The target was a HicA family toxin, the toxic partner of a type II toxin-antitoxin system. The site spanned a helix, the short loop after it and the neighboring strands, where exposed valines lay among arginines, lysines and glutamines. The binder was a nanobody, numbered here sequentially along its chain. All structures and binding outcomes described here were computed, and none was measured.

Target sequence: MSKLPSLPYQRIIRALQKAGWVVVRQRGSHIRLQKRVQGELLKITVPAHHPVKRSTLAHILKQARVDLEEFLSLV

Starting nanobody: QVQLVESGGGLVQAGGSLRLSCAASGYTKHIEQNGWFRQAPGKEREGVAAMGLVGGNILYADSVKGRFTISRDKGKNTVYLQMDSLKPEDTATYYCAALVLLPGGKFSFQWGQGTQVTVSS

Folding the sequences together gives this model.
């Protein structure tokens, strides 16, 4: 089983961009991304941390509907 | 380090069309996204359309979907917003935006000065 990495937020944002997410704003330490999936507008927030906690990354990937192996291939 | 200049705003009757242009110059090779935002008096600036250059996705706000089209001329470093079926509620200052990857890996939004769009009933 692949293990959740400890990554800085820039690496996470880049992988999400490769998965089709767009950055829509940043307010303080919170970066909002959005993507339309099958007509539904999905919204996630990535904290601008160095690194982002593994549990936070797990939550982000669940909300983004990106499985871990897909994410790791994009990092 | 990126300069963005909007043009094409103006006064138009409801149901009409406008095409906004945004010319980018300077340090343009690290632009990761282009987009259009708008702000009406007394309201927060809101995203209208975004084009992700890394992933290739285009995103529209629900309020403009089907009426507005973002496009890009790569050769001219110019982004367009075609606005059709305009409504009075589209009245706002429209800002071109670029998401840029800075040295050191930090993301930054770069903004134009804005162009006014006024839609009369």
């Amino acid at each position: 089983m692949s293990k959740l990495p400890s990554l800085p937020y820039q690496r996470i944002i880049r992988a999400l961009q490769k998965a089709g997410w767009v950055v829509v704003r940043q307010r303080g330490s919170h970066i909002r991304l959005q993507k339309r999936v099958q007509g539904e507008l999905l919204k996630i927030t990535v904290p601008a941390h160095h690194p982002v906690k593994r549990s936070t990354l797990a939550h982000i990937l669940k909300q983004a509907r990106v499985d871990l192996e897909e994410f790791l291939s994009l990092v | 380090q990126v300069q963005l200049v909007e043009s094409g705003g103006g006064l138009v009757q409801a149901g009409g069309s406008l095409r906004l242009s945004c010319a980018a110059s300077g340090y343009t090779k690290h632009i990761e996204q282009n987009g259009w935002f708008r702000q009406a008096p007394g309201k927060e600036r809101e995203g209208v359309a975004a084009m992700g250059l890394v992933g290739g996705n285009i995103l529209y706000a629900d309020s403009v979907k089907g009426r507005f089209t973002i496009s890009r001329d790569k050769g001219k470093n110019t982004v367009y917003l075609q606005m059709d079926s305009l409504k009075p509620e589209d009245t706002a200052t429209y800002y071109c935006a670029a998401l840029v990857l800075l040295p050191g890996g930090k993301f930054s939004f770069q903004w134009g000065q804005g162009t006014q769009v006024t839609v009369s009933s």

In the starting model, the nanobody's CDR2 lay along the helix end, loop and adjoining strands, while CDR3 covered the target's Gln10, Ile13 and Val23 to Arg25. The binder's Glu32, Glu44 and Asp62 formed salt bridges with the target's Arg14, Arg27 and Arg36, respectively. Each trial made replacements in the nanobody and was compared with the parent sequence, the best design up to that point.

The first trial changed asparagine 57 to glutamine and phenylalanine 109 to isoleucine, and predicted binding was reduced. In CDR2, Asn57 had hydrogen-bonded to the backbone of the target's Gly20, while Phe109 in CDR3 had covered Val23, Val24 and Arg25. The variant could not be placed reliably, and neither replacement could be blamed alone.

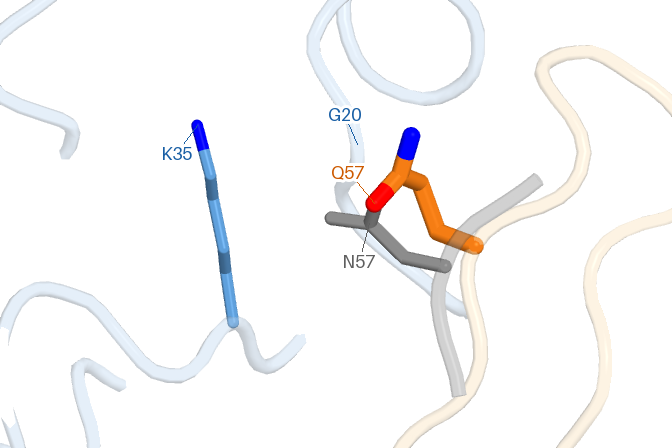
Asparagine 57 to glutamine beside the target's Gly20 and Lys35, with the old side chain gray, the new one orange and target residues blue. Only one of the repeated predictions is pictured each time, with dashes for its possible hydrogen bonds; some don't hold up in repeat predictions, and the text doesn't count them.

Glycine 52 to asparagine, together with serine 108 to glutamate, ranked higher. Gly52 in CDR2 had only grazed the target's Val22, whereas Asn52 hydrogen-bonded to the backbone of Gln17 and Trp21. The binder's Gly55 also gained a backbone hydrogen bond with Gln17, although Leu59 lost touch with Leu41. Position 108 in CDR3 made no lasting contact as either residue. Asn52 was thus the likelier contributor, but it was not isolated, and both replacements entered the parent sequence.

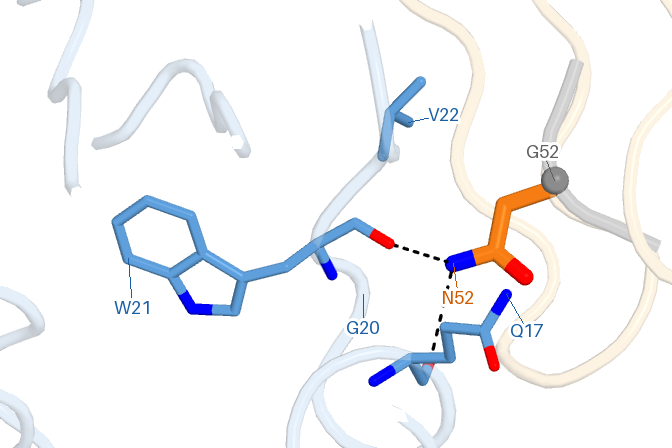
Glycine 52 to asparagine, with the target's Gln17, Gly20, Trp21 and Val22.

With leucine 59 to methionine and phenylalanine 109 to tyrosine, the modelled interaction became much weaker. Leu59 in CDR2 had rested on the target's Val22 and Gln34, and Phe109 on Val23 and Val24. Methionine is more flexible than leucine and tyrosine more polar than phenylalanine, but no dependable model of the complex emerged to show which mattered.

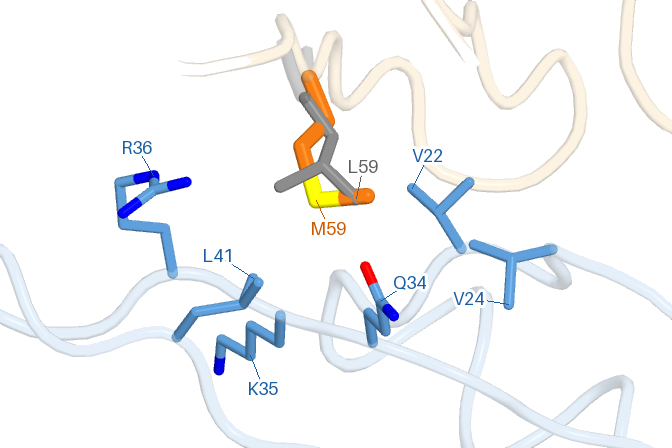
Leucine 59 to methionine, with the target's Val22, Val24, Gln34, Lys35, Arg36 and Leu41.

Valine 54 to asparagine, in CDR2, reduced predicted binding. The valine had lain against Arg14, Gln17 and Lys18 of the target helix, while the asparagine touched only Gln17, with a hydrogen bond. The binder's Gln33 also gained a bond to Gln17, but Glu32 and Gly55 lost theirs. Arginine and lysine have long hydrocarbon stems, and covering them was probably worth more than rearranged polar contacts.

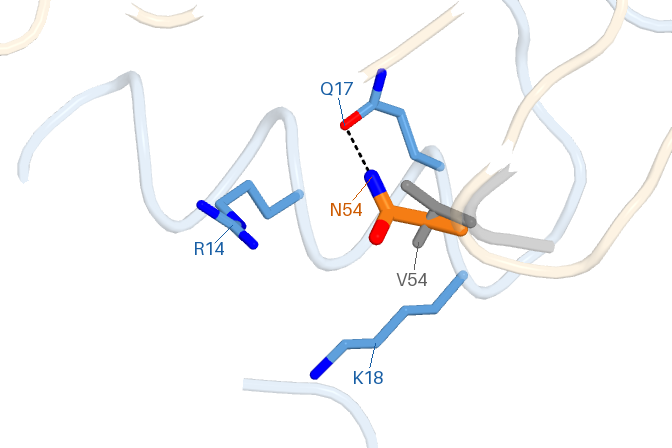
Valine 54 to asparagine, with the target's Arg14, Gln17 and Lys18.

At the neighboring position, glycine 55 to asparagine improved predicted binding and was carried forward. The glycine's backbone bond with the target's Gln17 gave way to side-chain contact with Lys18, and the binder's Leu59 regained Leu41. These gains apparently outweighed the loss of Gln33's packing against the target's Val23 and of Gly105's backbone bond to Gln10.

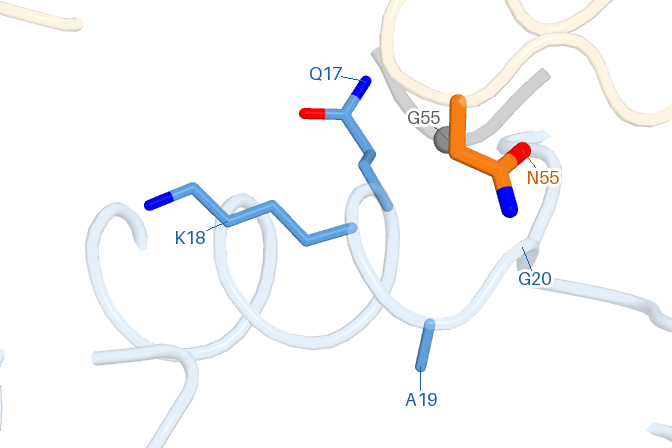
Glycine 55 to asparagine, with the target's Gln17, Lys18, Ala19 and Gly20.

Leucine 59 to glycine ranked far lower. The leucine had filled a patch formed by the target's Val22, Gln34 and Leu41, and without it the nanobody had no well-defined placement. Removing the side chain presumably uncovered this largely nonpolar surface and loosened the backbone as well.

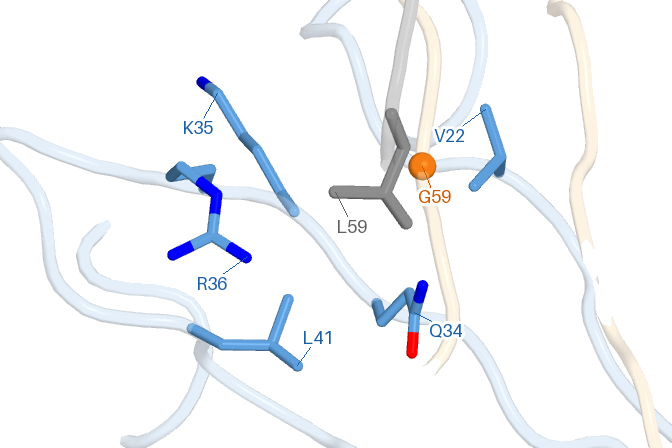
Leucine 59 to glycine, with the target's Val22, Gln34, Lys35, Arg36 and Leu41.

In CDR3, phenylalanine 107 to histidine left predicted binding essentially unchanged. The phenyl ring had lain against the target's Ile13 and Gln17, whereas histidine hydrogen-bonded to Gln17, and the binder's Val54 slipped from Arg14. A smaller, polar ring seemed to trade packing for hydrogen bonding about evenly, and the parent sequence was kept.

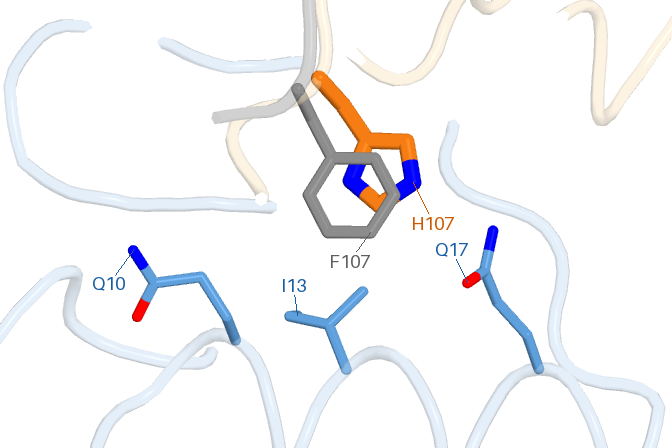
Phenylalanine 107 to histidine, with the target's Gln10, Ile13 and Gln17.

Leucine 59 to isoleucine sharply reduced predicted binding. Isoleucine still met the target's Val22 and Gln34, but touched Lys35 in place of Leu41. Elsewhere, the binder's Asn55 left Lys18 and Gln33 returned to Val23. Isoleucine is leucine's isomer, branched closer to the backbone, so the patch appeared to select for shape as well as hydrophobicity.

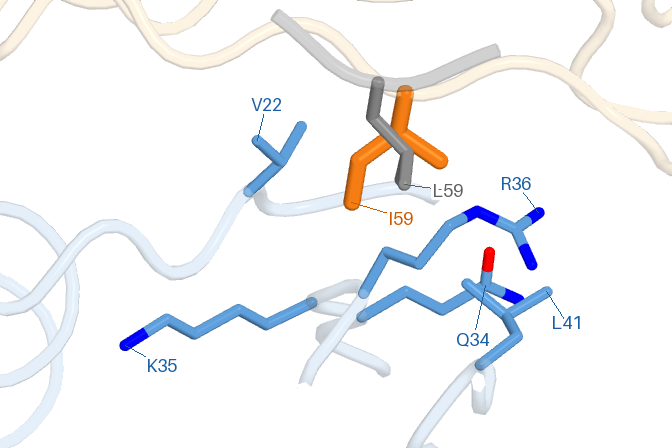
Leucine 59 to isoleucine, with the target's Val22, Gln34, Lys35, Arg36 and Leu41.

The modelled interaction grew far weaker with asparagine 52 to serine. The shorter side chain lost the bonds to the target's Gln17 and Trp21 backbone and scarcely reached Val22. The binder's Asn55 took over those bonds but left Lys18, while Val54 lost packing against Arg14 and Asn57 against Gly20. Asn52 therefore seemed to hold CDR2 in a position that let its neighbors pack.

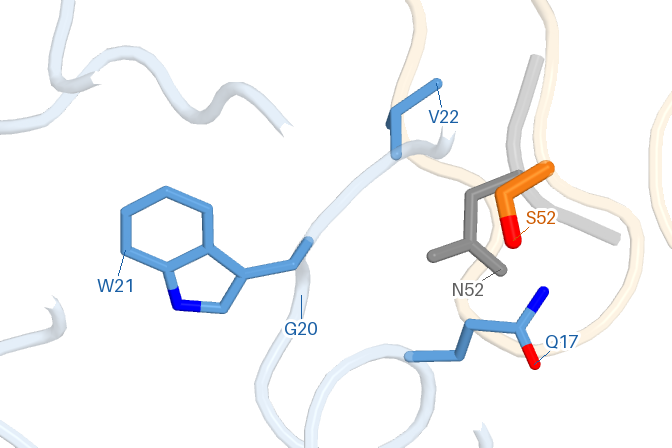
Asparagine 52 to serine, with the target's Gln17, Gly20, Trp21 and Val22.

Asparagine 55 to tyrosine ranked lower. The ring added contact with the target's Gln17 to that with Lys18, but the bonds to the Gln17 and Trp21 backbone passed from the binder's Asn52 to Asn57, and Gln33 came away from Val22. Position 55 appeared to benefit from a modest side chain, while a bulky one disturbed the loop.

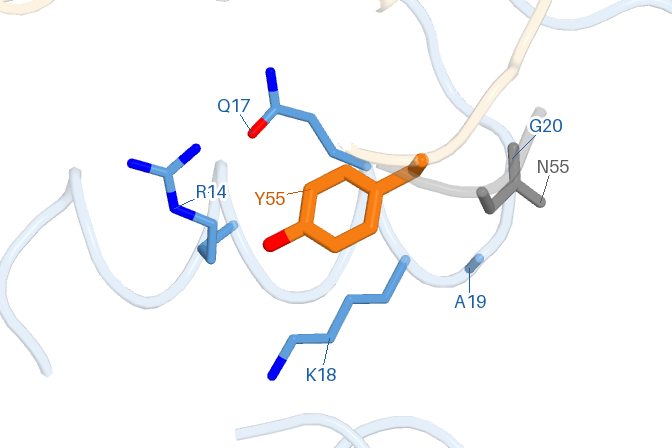
Asparagine 55 to tyrosine, with the target's Arg14, Gln17, Lys18, Ala19 and Gly20.

For asparagine 52 to histidine, predicted binding was greatly reduced. The new complex was too uncertain for contacts to be assigned. Histidine can donate hydrogen bonds, but its ring probably could not reproduce the amide's fit against the target's Gln17 and Trp21 backbone.

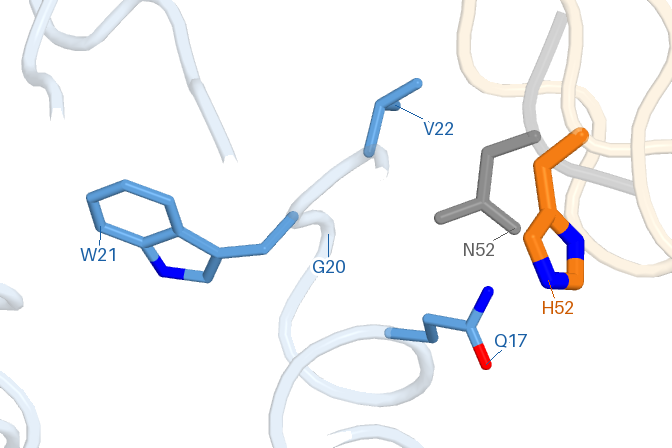
Asparagine 52 to histidine, with the target's Gln17, Gly20, Trp21 and Val22.

Glycine 105 to glutamine, in CDR3, ranked about level with the parent sequence and was not adopted. Glutamine settled against the target's Gln10, which glycine had only brushed, and the binder's Gln33 regained Val23. The added contact brought no clear benefit, perhaps because ordering a flexible side chain has its own cost.

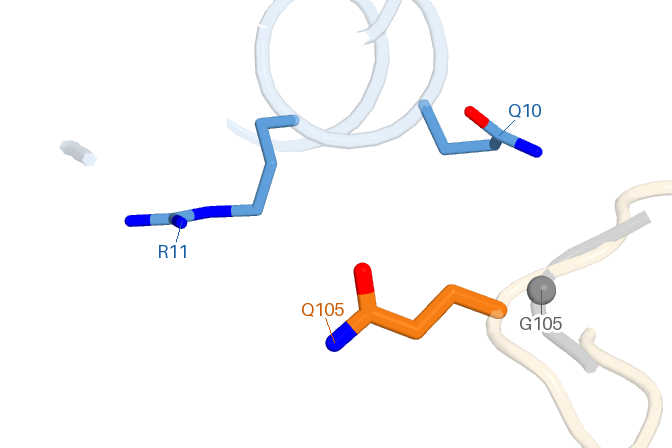
Glycine 105 to glutamine, with the target's Gln10 and Arg11.

Combining asparagine 52 to tyrosine with valine 54 to tryptophan made the modelled interaction much weaker. Large rings replaced the amide that had bonded to the target's Gln17 and Trp21 and the valine that had rested on Arg14, Gln17 and Lys18. Crowding was plausible, but no reliable arrangement was found, and the replacements' effects could not be separated.

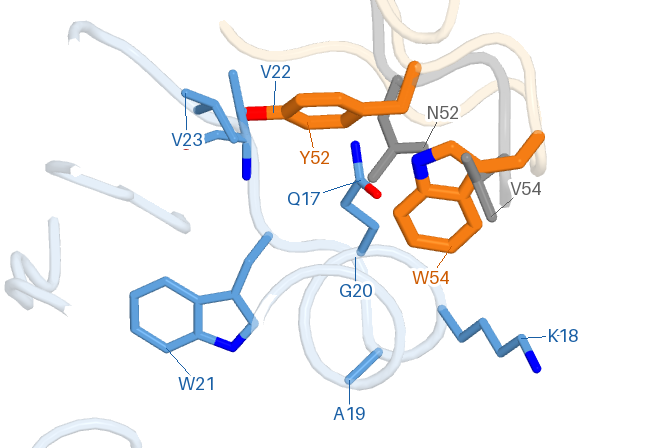
Asparagine 52 to tyrosine and valine 54 to tryptophan, laid onto the earlier design's pose, with the target's Gln17 through Val23.

Leucine 99 to tryptophan, in CDR3, strengthened the modelled interaction and joined the parent sequence. Leucine had reached only the target's Val23, whereas the indole also spanned Gln26 and Ile31. The binder's Gln33 gained packing against Val23, framework Phe37 met Val24, and the Gly105 backbone bonded to Gln10, though Val54 left Arg14 and Phe107 left Gln17. The strands evidently offered nonpolar surface that leucine had been too small to cover.

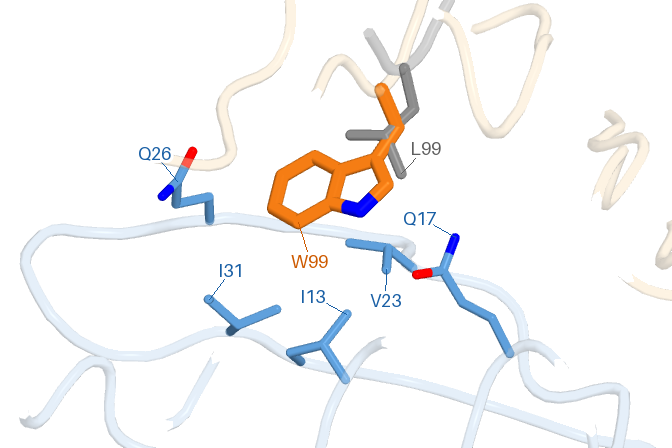
Leucine 99 to tryptophan, with the target's Ile13, Gln17, Val23, Gln26 and Ile31.

Phenylalanine 107 to leucine ranked much lower. In this parent sequence, Phe107 lay against the target's Tyr9, Gln10 and Ile13, with its backbone bonded to Tyr9 and Gln26. Leucine kept only the contacts with Gln10 and Ile13, and the binder's Asn55 lost Lys18. Since histidine had been tolerated in an earlier parent, a flat ring may have mattered more here than hydrophobicity alone.

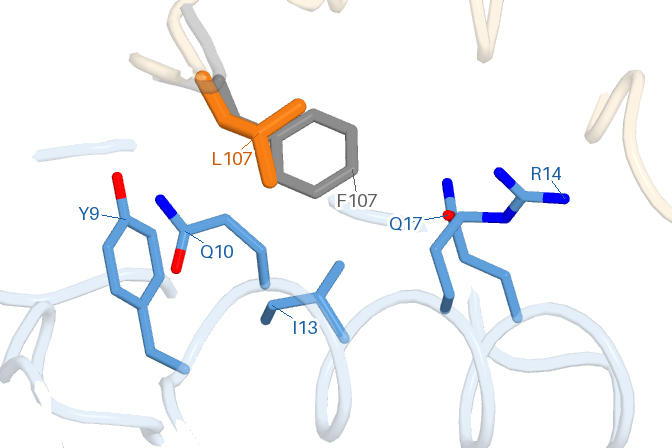
Phenylalanine 107 to leucine, with the target's Tyr9, Gln10, Ile13, Arg14 and Gln17.

Phenylalanine 109 to tyrosine, this time alone, reduced predicted binding. Tyrosine stayed against the target's Val23 and hydrogen-bonded to its backbone, but gave up Val24 and Arg25. The binder's Phe107 also lost its packing with Tyr9 and its backbone bond to Gln26. Accommodating the hydroxyl probably shifted the ring and disturbed CDR3.

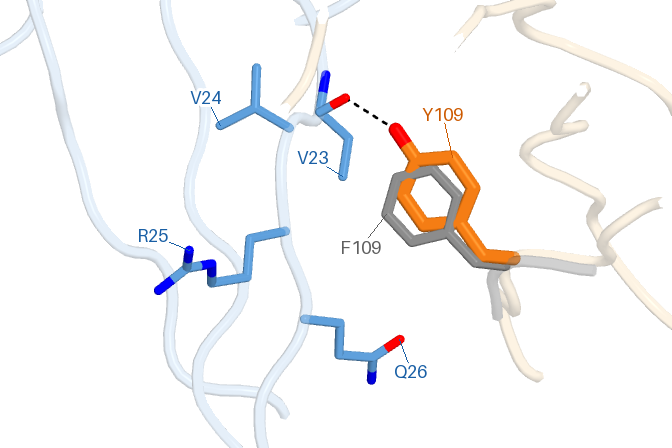
Phenylalanine 109 to tyrosine, with the target's Val23, Val24, Arg25 and Gln26.

The best design overall carried Asn52, Asn55, Trp99 and Glu108. It ranked far higher than the starting nanobody, and its interface was modelled with confidence.

Final nanobody: QVQLVESGGGLVQAGGSLRLSCAASGYTKHIEQNGWFRQAPGKEREGVAAMNLVNGNILYADSVKGRFTISRDKGKNTVYLQMDSLKPEDTATYYCAAWVLLPGGKFEFQWGQGTQVTVSS

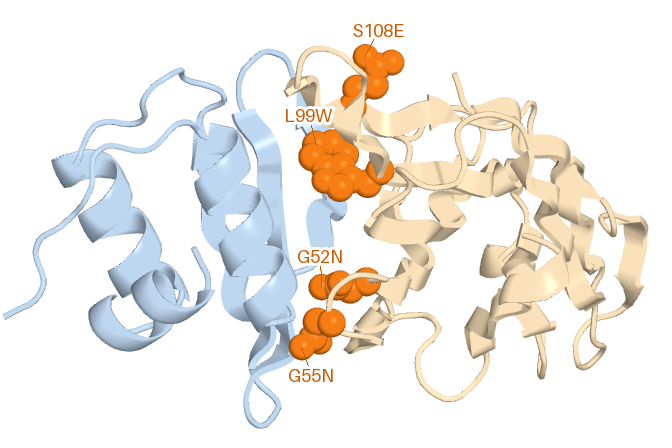
The final complex, with the target pale blue, the binder pale orange and side chains that differ from the start as orange spheres.

Against this target, the predictions favored compact, closely fitted side chains in CDR2. Asn52 bonded to the target's Gln17 and Trp21 backbone, Val54 and Asn55 covered the helix end around Lys18, and Leu59 fitted against Val22, Gln34 and Leu41. In CDR3 they favored aromatic rings, with Trp99 over Val23, Gln26 and Ile31, Phe107 against Tyr9, Gln10 and Ile13, and Phe109 along Val23 to Arg25. The acidic partners of the target's Arg14, Arg27 and Arg36 were present in the final model too, but were never varied.

The predictions disfavored a shorter or bulkier residue at binder position 52, a polar amide at 54, a large ring at 55, a missing or differently branched side chain at 59, an aliphatic one at 107 and an added hydroxyl at 109. A new hydrogen bond did not improve predicted binding when it displaced existing packing.